# A nanobody on the bacterial single-stranded DNA-binding protein

Our target is the single-stranded DNA-binding protein of Enterobacteriaceae, which coats exposed DNA strands while the genome is copied and repaired. Our binder is a nanobody, a single antibody domain that reaches its target mainly through three loops, CDR1, CDR2 and CDR3. Both chains are numbered sequentially from their first residue.

Target: MAKGINRVTLVGYLGQEPKIFREAEIAVAKLSLATSEEWTDKLTGEEKKQTEWHHVTLFGKLADVAEKFLHTGSLIFVEGQLQTHRWKDQSDIERYTTEIVVKHGGTMQMLGQATGTQSELLASSPIDFDEDA
Starting design: QVQLQESGGGLVQPGGSLRLSCAASGRTSGLLLMSWFRQAPGKEREFVAVAKWSGDFTFYADSVQGRFTVSRDDAKNTVYLQMNSLKPEDTAVYYCAILRTLSSGGSEQYWGQGTQVTVSA

The two are predicted to dock like this:
């Protein structure tokens, strides 16, 4: 019996080109995916915006699709699960990375490409994928 | 193996409303996503809206947010796009697309033929 549900559904824009890794004929694509919320602050009347960046990992054929067809500003649908792993950096500092992993039972679907306003948004602060597990 | 038929397009004045329908037939098990796209003359196809077949997940392009609503009738395997407060910029051929998951672990996407929406004074 399963002991809980681990599922994440996202629609968002890629903040950078997919990073592709190939080991033992298995392709892996790592994506930086932005989702945003916007609202008006009731106290100040200011327009507010919050962007959350997500690590998304694709395997196999989906990684090949990402390499071939996804670019900065691509709009995608993703369904996968959270996975957190611990690693140590070059300074021996313990670090944690949480990602959305698209395995069996998950999916990714291309929806389109960012427009001018969305492209300006994506030019800010995508996540860095240089950490190692 | 899935056939899609859009309907409900037509000519409407600015500020008017239309409801598009997309009926799926054939092998309809495993439906996951339903999407609407549109293409104006001389432009690339652009995303309009997406929804999951199950649950209340929807997402809209900024240009239509607050004016368009996606809904579905599960018994009829039909998706609707309610378009309110229409503008001349909404003039396009509208396509529905449906993503179906396969028991083998993959997915297939199917496209309708399109329905013309024209918003003109």
């Amino acid at each position: 019996m399963a002991k809980g549900i681990n599922r994440v559904t996202l629609v968002g824009y890629l903040g950078q080109e997919p990073k592709i890794f190939r080991e033992a004929e298995i392709a892996v694509a790592k994506l930086s995916l932005a989702t945003s919320e916007e609202w008006t602050d009731k106290l100040t009347g200011e327009e507010k915006k919050q962007t959350e960046w997500h690590h998304v990992t694709l395997f196999g054929k989906l990684a090949d699709v990402a390499e071939k067809f996804l670019h900065t500003g691509s709009l995608i649908f993703v369904e996968g699960q959270l996975q957190t792993h611990r690693w140590k950096d070059q300074s021996d500092i313990e670090r944690y990375t949480t990602e959305i992993v698209v395995k069996h039972g998950g999916t990714m679907q291309m929806l389109g490409q960012a427009t001018g306003t969305q492209s300006e948004l994506l030019a800010s602060s995508p996540i860095d994928f240089d950490e190692d597990a | 193996q899935v056939q899609l038929q859009e309907s409900g397009g037509g000519l409407v004045q600015p500020g008017g409303s239309l409801r598009l329908s997309c009926a799926a037939s054939g092998r309809t098990s495993g439906l996951l996503l339903m999407s609407w796209f549109r293409q104006a003359p001389g432009k690339e196809r652009e995303f309009v809206a997406v929804a999951k077949w199950s649950g209340d997940f929807t997402f809209y392009a900024d240009s239509v947010q607050g004016r368009f609503t996606v809904s579905r009738d599960d018994a009829k395997n039909t998706v609707y796009l309610q378009m309110n407060s229409l503008k001349p910029e909404d003039t396009a051929v509208y396509y529905c697309a449906i993503l179906r998951t396969l028991s083998s672990g993959g997915s297939e996407q199917y496209w309708g033929q399109g329905t013309q929406v024209t918003v003109s004074a």

How do we know what a mutation does? Every structure and outcome here is computed, not measured: we infer each effect from how well a structure prediction model rates the interface. Whether any of these designs really binds is unknown.

## The starting interface

How does the starting design sit? It lies across target strands, with a helix at the edge. In CDR1, binder Leu32 packs on target Thr107 and Leu33 on Phe77. In CDR2, Phe57 covers Thr9, Val11 and Phe77, Phe59 covers Val11 and Leu75, and Lys52 packs on Phe77 while forming a salt bridge with Glu79. Framework residues Phe37 and Phe47 press on Leu111, Phe47 also reaching Leu75, and Asp62 hydrogen-bonds to Gln118. From CDR3, binder Leu99 packs on target Gln109, and binder Gln109 hydrogen-bonds to that same target residue. So we have a greasy centre with a few polar anchors. This is our first running best, and a mutant replaces it only when predicted to be better.

## CDR1 and CDR2 against the strands

Take a mutant with L32I in CDR1 and F59L in CDR2. Leu32 packs on target Thr107, and Phe59 on Val11 and Leu75. What happens to binding in this variant? It likely goes down, by a large margin, and the running best stays. The model no longer settles on a reliable placement, so there are no new contacts to read. Leucine is smaller than phenylalanine and not aromatic, which may cost cover over Val11 and Leu75, but the two mutations can't be separated.

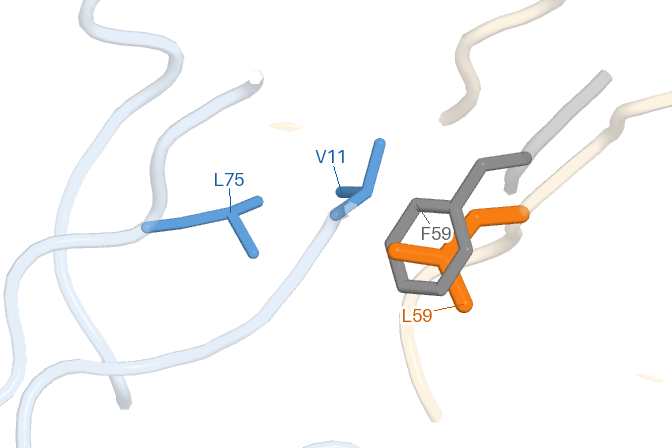
F59L with target residues Val11 and Leu75: the old side chain is gray, the new one orange and the target blue. Only one of the repeated predictions is pictured each time, with dashes for its possible hydrogen bonds; the description keeps to bonds found in a majority of the models.

Now combine K52R and F59W in CDR2 with L99P in CDR3. Lys52 holds Phe77 and Glu79, Phe59 holds Val11 and Leu75, and Leu99 packs on Gln109. How would these mutations change the interaction with the target? They would weaken it, the model predicts, so the running best stays. Arg52 keeps the salt bridge and gains a hydrogen bond to Thr9, but no longer packs on Phe77. Trp59 keeps both its partners, and Pro99 adds Leu111. The binder shifts, however, and its Gln109 loses the hydrogen bond to target Gln109. Perhaps the bulkier tryptophan or the rigid proline forces that shift; we can't tell which.

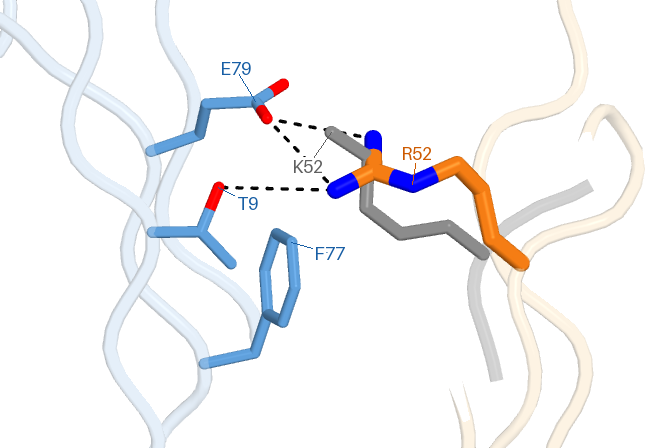
K52R, with target residues Thr9, Phe77 and Glu79.

Next come L32I, V50L and K52E. We have met Leu32 and Lys52; Val50, in CDR2, only grazes Val11 and Leu111. Relative to the running best, is this variant a tighter or a looser binder of the target? Looser, by prediction, and it is set aside. Again no trustworthy placement emerges. The plainest suspect is K52E, which sets a negative charge where a positive one faced the target's negative Glu79.

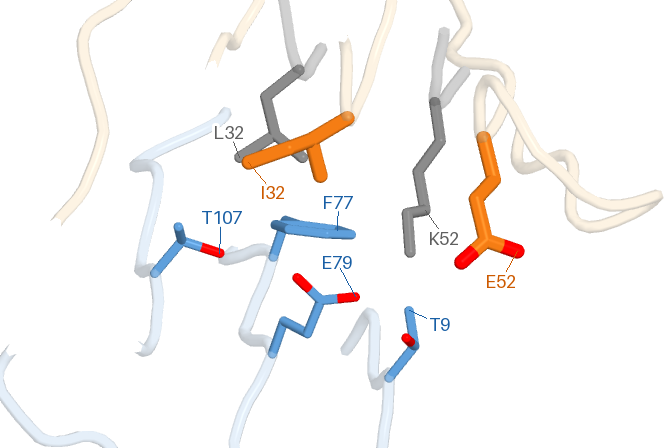
K52E and L32I, with target residues Thr9, Phe77, Glu79 and Thr107.

## The CDR3 loop

Let's move to CDR3 and make S107F and Q109R together. Binder Ser107 only brushes target Thr107, while binder Gln109 hydrogen-bonds to target Gln109. Does this variant gain or lose affinity for the target compared with the running best? It is predicted to lose a great deal, and the running best stands. The placement becomes unreliable, so the cause stays open; two much larger side chains entering the loop at once may simply not fit.

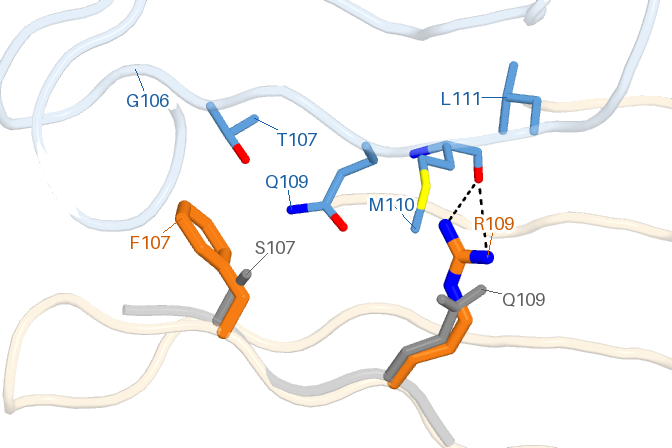
Q109R and S107F, with target residues Gly106, Thr107, Gln109, Met110 and Leu111.

What about T101S and E108Q, also in CDR3? Neither Thr101 nor Glu108 has a steady contact with the target. What does this pair do to binding? Nothing notable: predicted binding holds steady, and the running best is kept. Ser101 and Gln108 make no steady contact either, which probably explains the calm. Removing the charge at position 108 seems to matter little here.

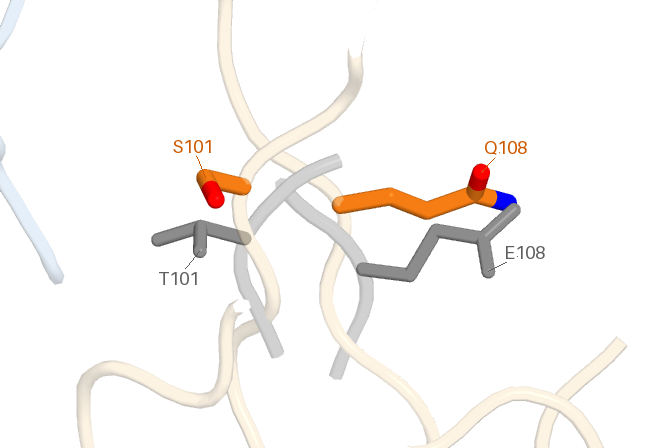
T101S and E108Q, with no target residue close enough to be drawn.

## CDR2 position 57, then CDR1 with CDR3

Here is a mutation on its own: F57I, in CDR2. Phe57 packs on Thr9, Val11 and Phe77. What happens to binding in the F57I variant? It likely goes up, and this mutant becomes the running best. Yet Ile57 packs only on Thr9, so a count of its neighbours doesn't explain the gain. The binder also shifts on the target, and the smaller side chain may be what permits that.

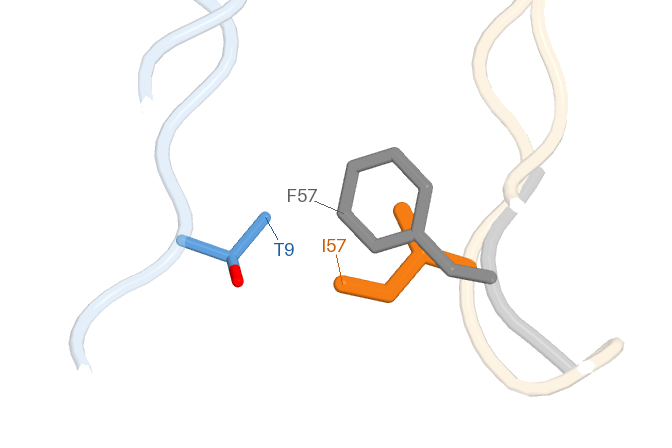
F57I, with the old binder laid onto the new pose and target residue Thr9 drawn.

On that new background, try L32K in CDR1 with E108Y in CDR3. Leu32 packs on Thr107, and Glu108 touches nothing steadily. How would the pair change the interaction with the target? It would strengthen it, by prediction, and both mutations are carried forward. Lys32 still packs on Thr107 and now hydrogen-bonds to it, while Tyr108 packs on target Gln109. The pose shifts, and the backbone of binder Gly106 forms hydrogen bonds with target Met108, Gln109 and Met110. Binder Leu99 and Gln109 let go of target Gln109. Lysine brings a polar group that leucine lacks, and tyrosine a broad ring, so either may contribute.

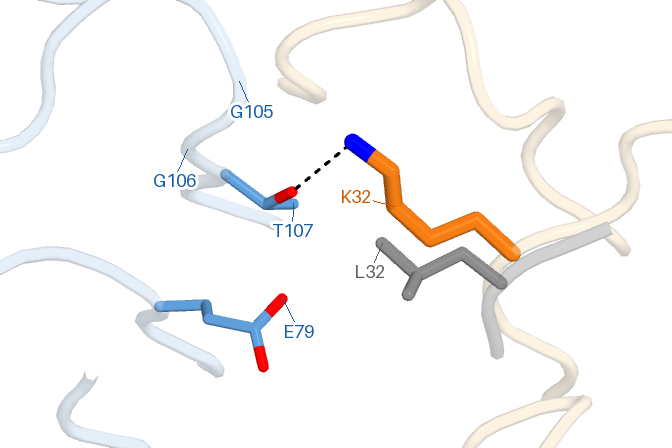
L32K, with target residues Glu79, Gly105, Gly106 and Thr107.

Now three at once: M34V in CDR1, with L102S and S107Q in CDR3. Met34 and Leu102 have no steady contact, and Ser107 only grazes target Gln109 and Met110. Relative to the running best, is this variant a tighter or a looser binder? Tighter, the model expects, and it takes over as the running best. Val34 and Ser102 still touch nothing steadily, but Gln107 now packs on Phe69 and Met110. The longer side chain probably helps by reaching them, though the other two mutations may share the credit.

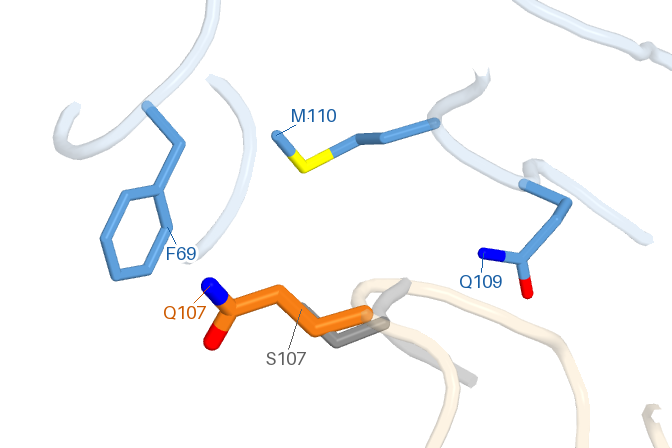
S107Q, with target residues Phe69, Gln109 and Met110.

## The loops around Phe77 and Thr107

Consider L33F in CDR1 with K52R and I57T in CDR2. Leu33 now packs on Phe77 and Gln109, and Ile57 on Thr9. Lys52 keeps Phe77 and Glu79, although it also lies near the like-charged Arg7. Does this variant gain or lose affinity for the target? It is predicted to lose much of it, and the running best stays. Arg52 keeps the old contacts, Phe33 adds Thr107, and Thr57 trades Thr9 for Phe77. But the pose shifts, Lys32 loses Thr107 altogether, and a backbone hydrogen bond between binder Ser104 and target Met108 disappears. The larger Phe33 may be crowding Lys32 off Thr107.

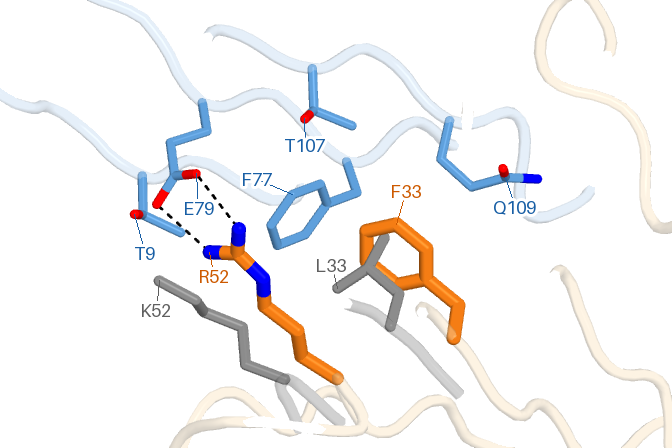
L33F and K52R, with target residues Thr9, Phe77, Glu79, Thr107 and Gln109.

What if CDR3 changes at three places, S104Y, G105H and Y108Q? Ser104 packs on Leu62 and shares that backbone bond with Met108; Gly105 lightly touches Leu62, Met108 and Gln109; Tyr108 packs on Gln109. What do these mutations do to binding? They weaken it, by prediction, and the running best is unchanged. None of the three new residues keeps a steady contact, and Lys32 loses Thr107 as the pose shifts. Large side chains at 104 and 105 may not fit where small ones sat close to the target.

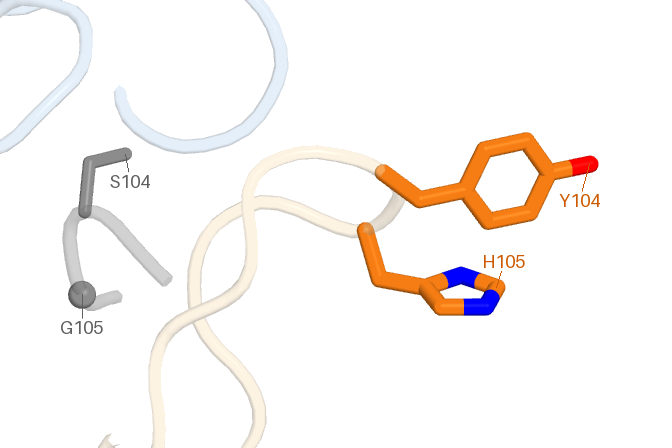
S104Y and G105H, with the old binder laid onto the new pose and no target residue close enough to be drawn.

Next, S35D in CDR1, I57Y in CDR2 and L99F in CDR3. Ser35 brushes Leu111, Ile57 packs on Thr9, and Leu99 lightly touches Thr107 and Gln109. What happens to binding in this variant? It likely goes down, and far down, so the running best holds. Tyr57 packs on Thr9, Val11 and Phe77, and Phe99 packs on Thr107 and Gln109, so contacts are gained in a pose that is now different. One possible culprit is Asp35, which brings a charge beside greasy Leu111.

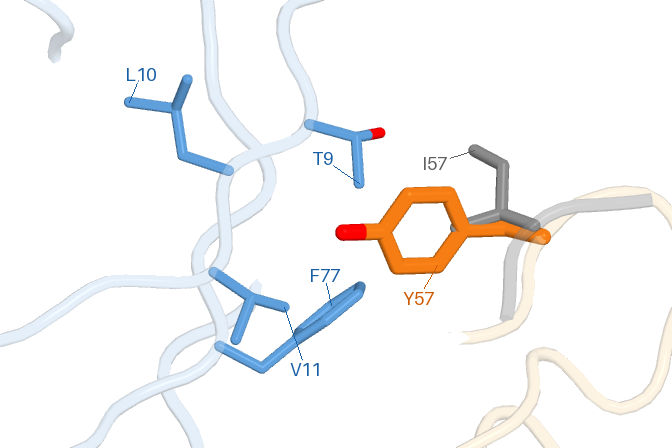
I57Y, with the old binder laid onto the new pose and target residues Thr9, Leu10, Val11 and Phe77.

## CDR2 and CDR3 around the edges

Try K52Y with S104L. Lys52 has its salt bridge with Glu79 and its packing on Phe77; Ser104 has Leu62 and the backbone bond to Met108. How would this pair change the interaction with the target? It would weaken it, the model predicts, and the running best remains. Leu104 keeps both of its predecessor's contacts. Tyr52 still packs on Phe77 and hydrogen-bonds to Thr9 and Glu79, but has no positive charge to offer Glu79. Lys32 turns to that glutamate instead, and stops packing on Thr107. The lost charge at 52 is a reasonable suspect.

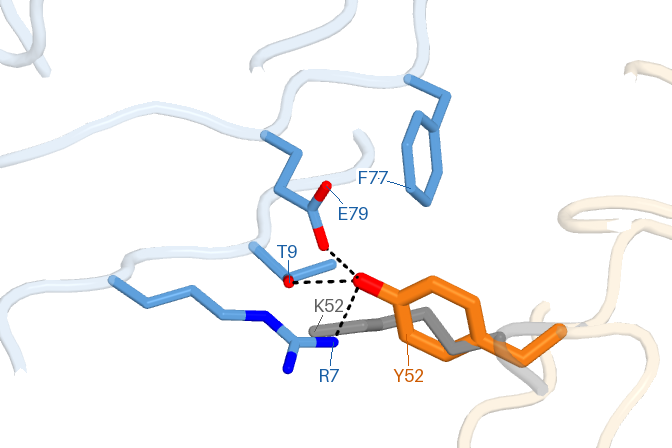
K52Y, with target residues Arg7, Thr9, Phe77 and Glu79.

Now S35P, I57L and G105T, one mutation in each loop. Ser35 and Gly105 make only light contacts, and Ile57 packs on Thr9. Relative to the running best, is the variant tighter or looser? Much looser, by prediction, and it goes no further. Leu57 packs on Thr9 and Val11, Thr105 just brushes Phe69, Pro35 touches nothing steadily, and the whole pose is different. Proline restricts the backbone, which might disturb CDR1, but the contacts don't settle the matter.

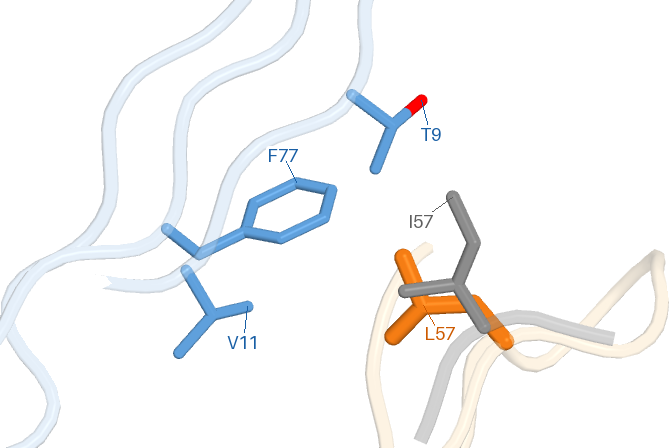
I57L, with the old binder laid onto the new pose and target residues Thr9, Val11 and Phe77.

Take K32L, F59V and Q107W, again one in each loop. Lys32 both packs on and hydrogen-bonds to Thr107, Phe59 covers Val11 and Leu75, and Gln107 packs on Phe69 and Met110. Does this variant gain or lose affinity? It is predicted to lose a great deal, leaving the running best in place. Trp107 actually adds Val65 to its partners. But Leu32 can only pack, Val59 no longer reaches Leu75, and Ser104 loses its backbone bond to Met108. The smaller, non-aromatic valine may leave part of the greasy patch uncovered.

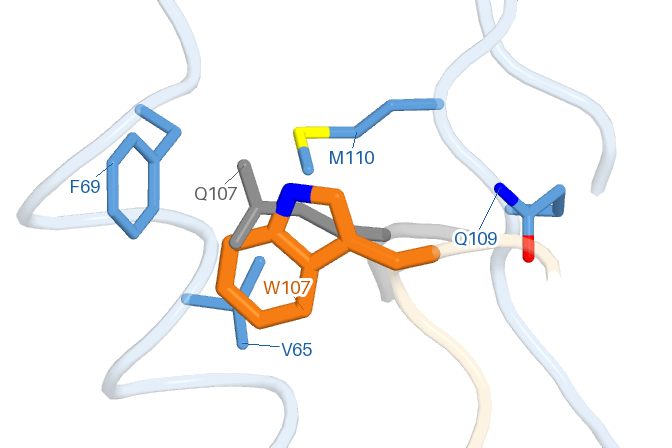
Q107W, with target residues Val65, Phe69, Gln109 and Met110.

What of I57L with S104A? Ile57 packs on Thr9; Ser104 packs on Leu62 and bonds through its backbone to Met108. What does this pair do to binding? Nothing notable: predicted binding holds steady, and the running best is retained. Leu57 keeps Thr9 and adds Phe77, while Ala104 preserves both old contacts. That makes sense if the serine's hydroxyl group does little here.

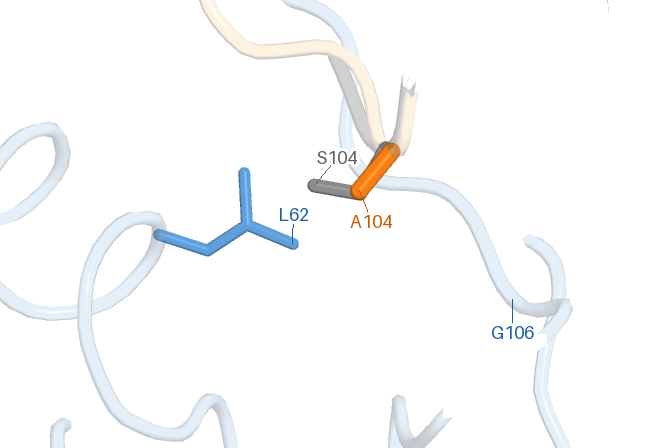
S104A, with the old binder laid onto the new pose and target residues Leu62 and Gly106.

And F59M with G105L? Phe59 packs on Val11 and Leu75, and Gly105 makes light contacts with Leu62, Met108 and Gln109. What happens to binding in this variant? It likely goes down, and the running best stays. Met59 keeps Val11 but loses Leu75. Leu105 packs on Lys61, and Tyr108 gains Leu111, yet Ser104 and Gly106 lose backbone bonds to Met108, and Gln107 loses Phe69. A bulky side chain in place of glycine may be pushing the loop away.

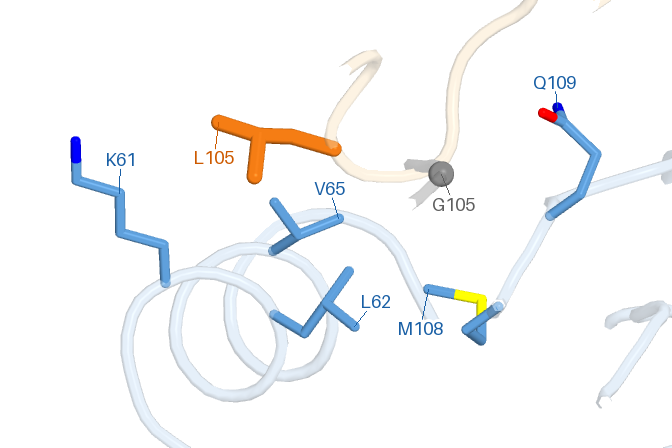
G105L, with target residues Lys61, Leu62, Val65, Met108 and Gln109.

## The best design

Which design is best overall? It is the running best we have just been comparing against: the start plus F57I, L32K, E108Y, M34V, L102S and S107Q. Its predicted binding is far better than the start's, with a confidently modelled interface.

Best design: QVQLQESGGGLVQPGGSLRLSCAASGRTSGLKLVSWFRQAPGKEREFVAVAKWSGDITFYADSVQGRFTVSRDDAKNTVYLQMNSLKPEDTAVYYCAILRTSSSGGQYQYWGQGTQVTVSA

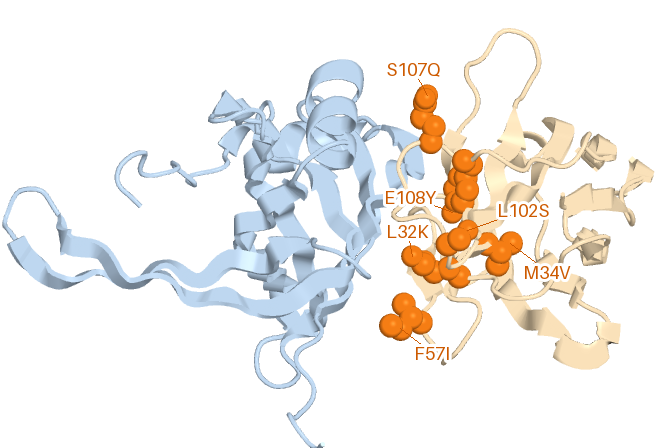
The whole final complex, with the target pale blue, the binder pale orange and the side chains that differ from the start shown as orange spheres.

## What this target wants from a binder

So what do the predictions favor? First, a greasy, aromatic core against Val11, Leu75 and Leu111. Phe37 and Phe47 supply part of it and were never changed. At 59, phenylalanine is favored: leucine, tryptophan, valine and methionine all sit in weaker mutants, though always with other mutations.

Second, a positive charge at 52, facing Glu79. Glutamate and tyrosine both appear in losing combinations, but so does arginine, so lysine is the safest choice. At 32, lysine is favored for pairing packing with a hydrogen bond to Thr107, although it was never tested alone.

Third, a modest aliphatic side chain at 57. Isoleucine beats phenylalanine in a direct comparison, and leucine seems tolerable, since it appears once in a neutral pair and once in a poor trio. More contacts at this position do not mean better predicted binding.

Fourth, a CDR3 that lies close to the strand running from Thr107 to Leu111. Keep Gly105 and Gly106, whose neighbourhood carries the backbone hydrogen bonds; histidine, threonine and leucine at 105 all come with losses. Serine or alanine suits 104. A medium-length glutamine at 107 and a tyrosine at 108 look useful, though each arrived in company.

What should we avoid? Bulk at 105, negative charge at 52, and aspartate or proline at 35, with the caution that none of these was tested alone. Above all, don't judge a mutation only by the contacts it adds: several mutants gain some and are still predicted to bind worse, often when the pose shifts or the backbone bonds of CDR3 are lost.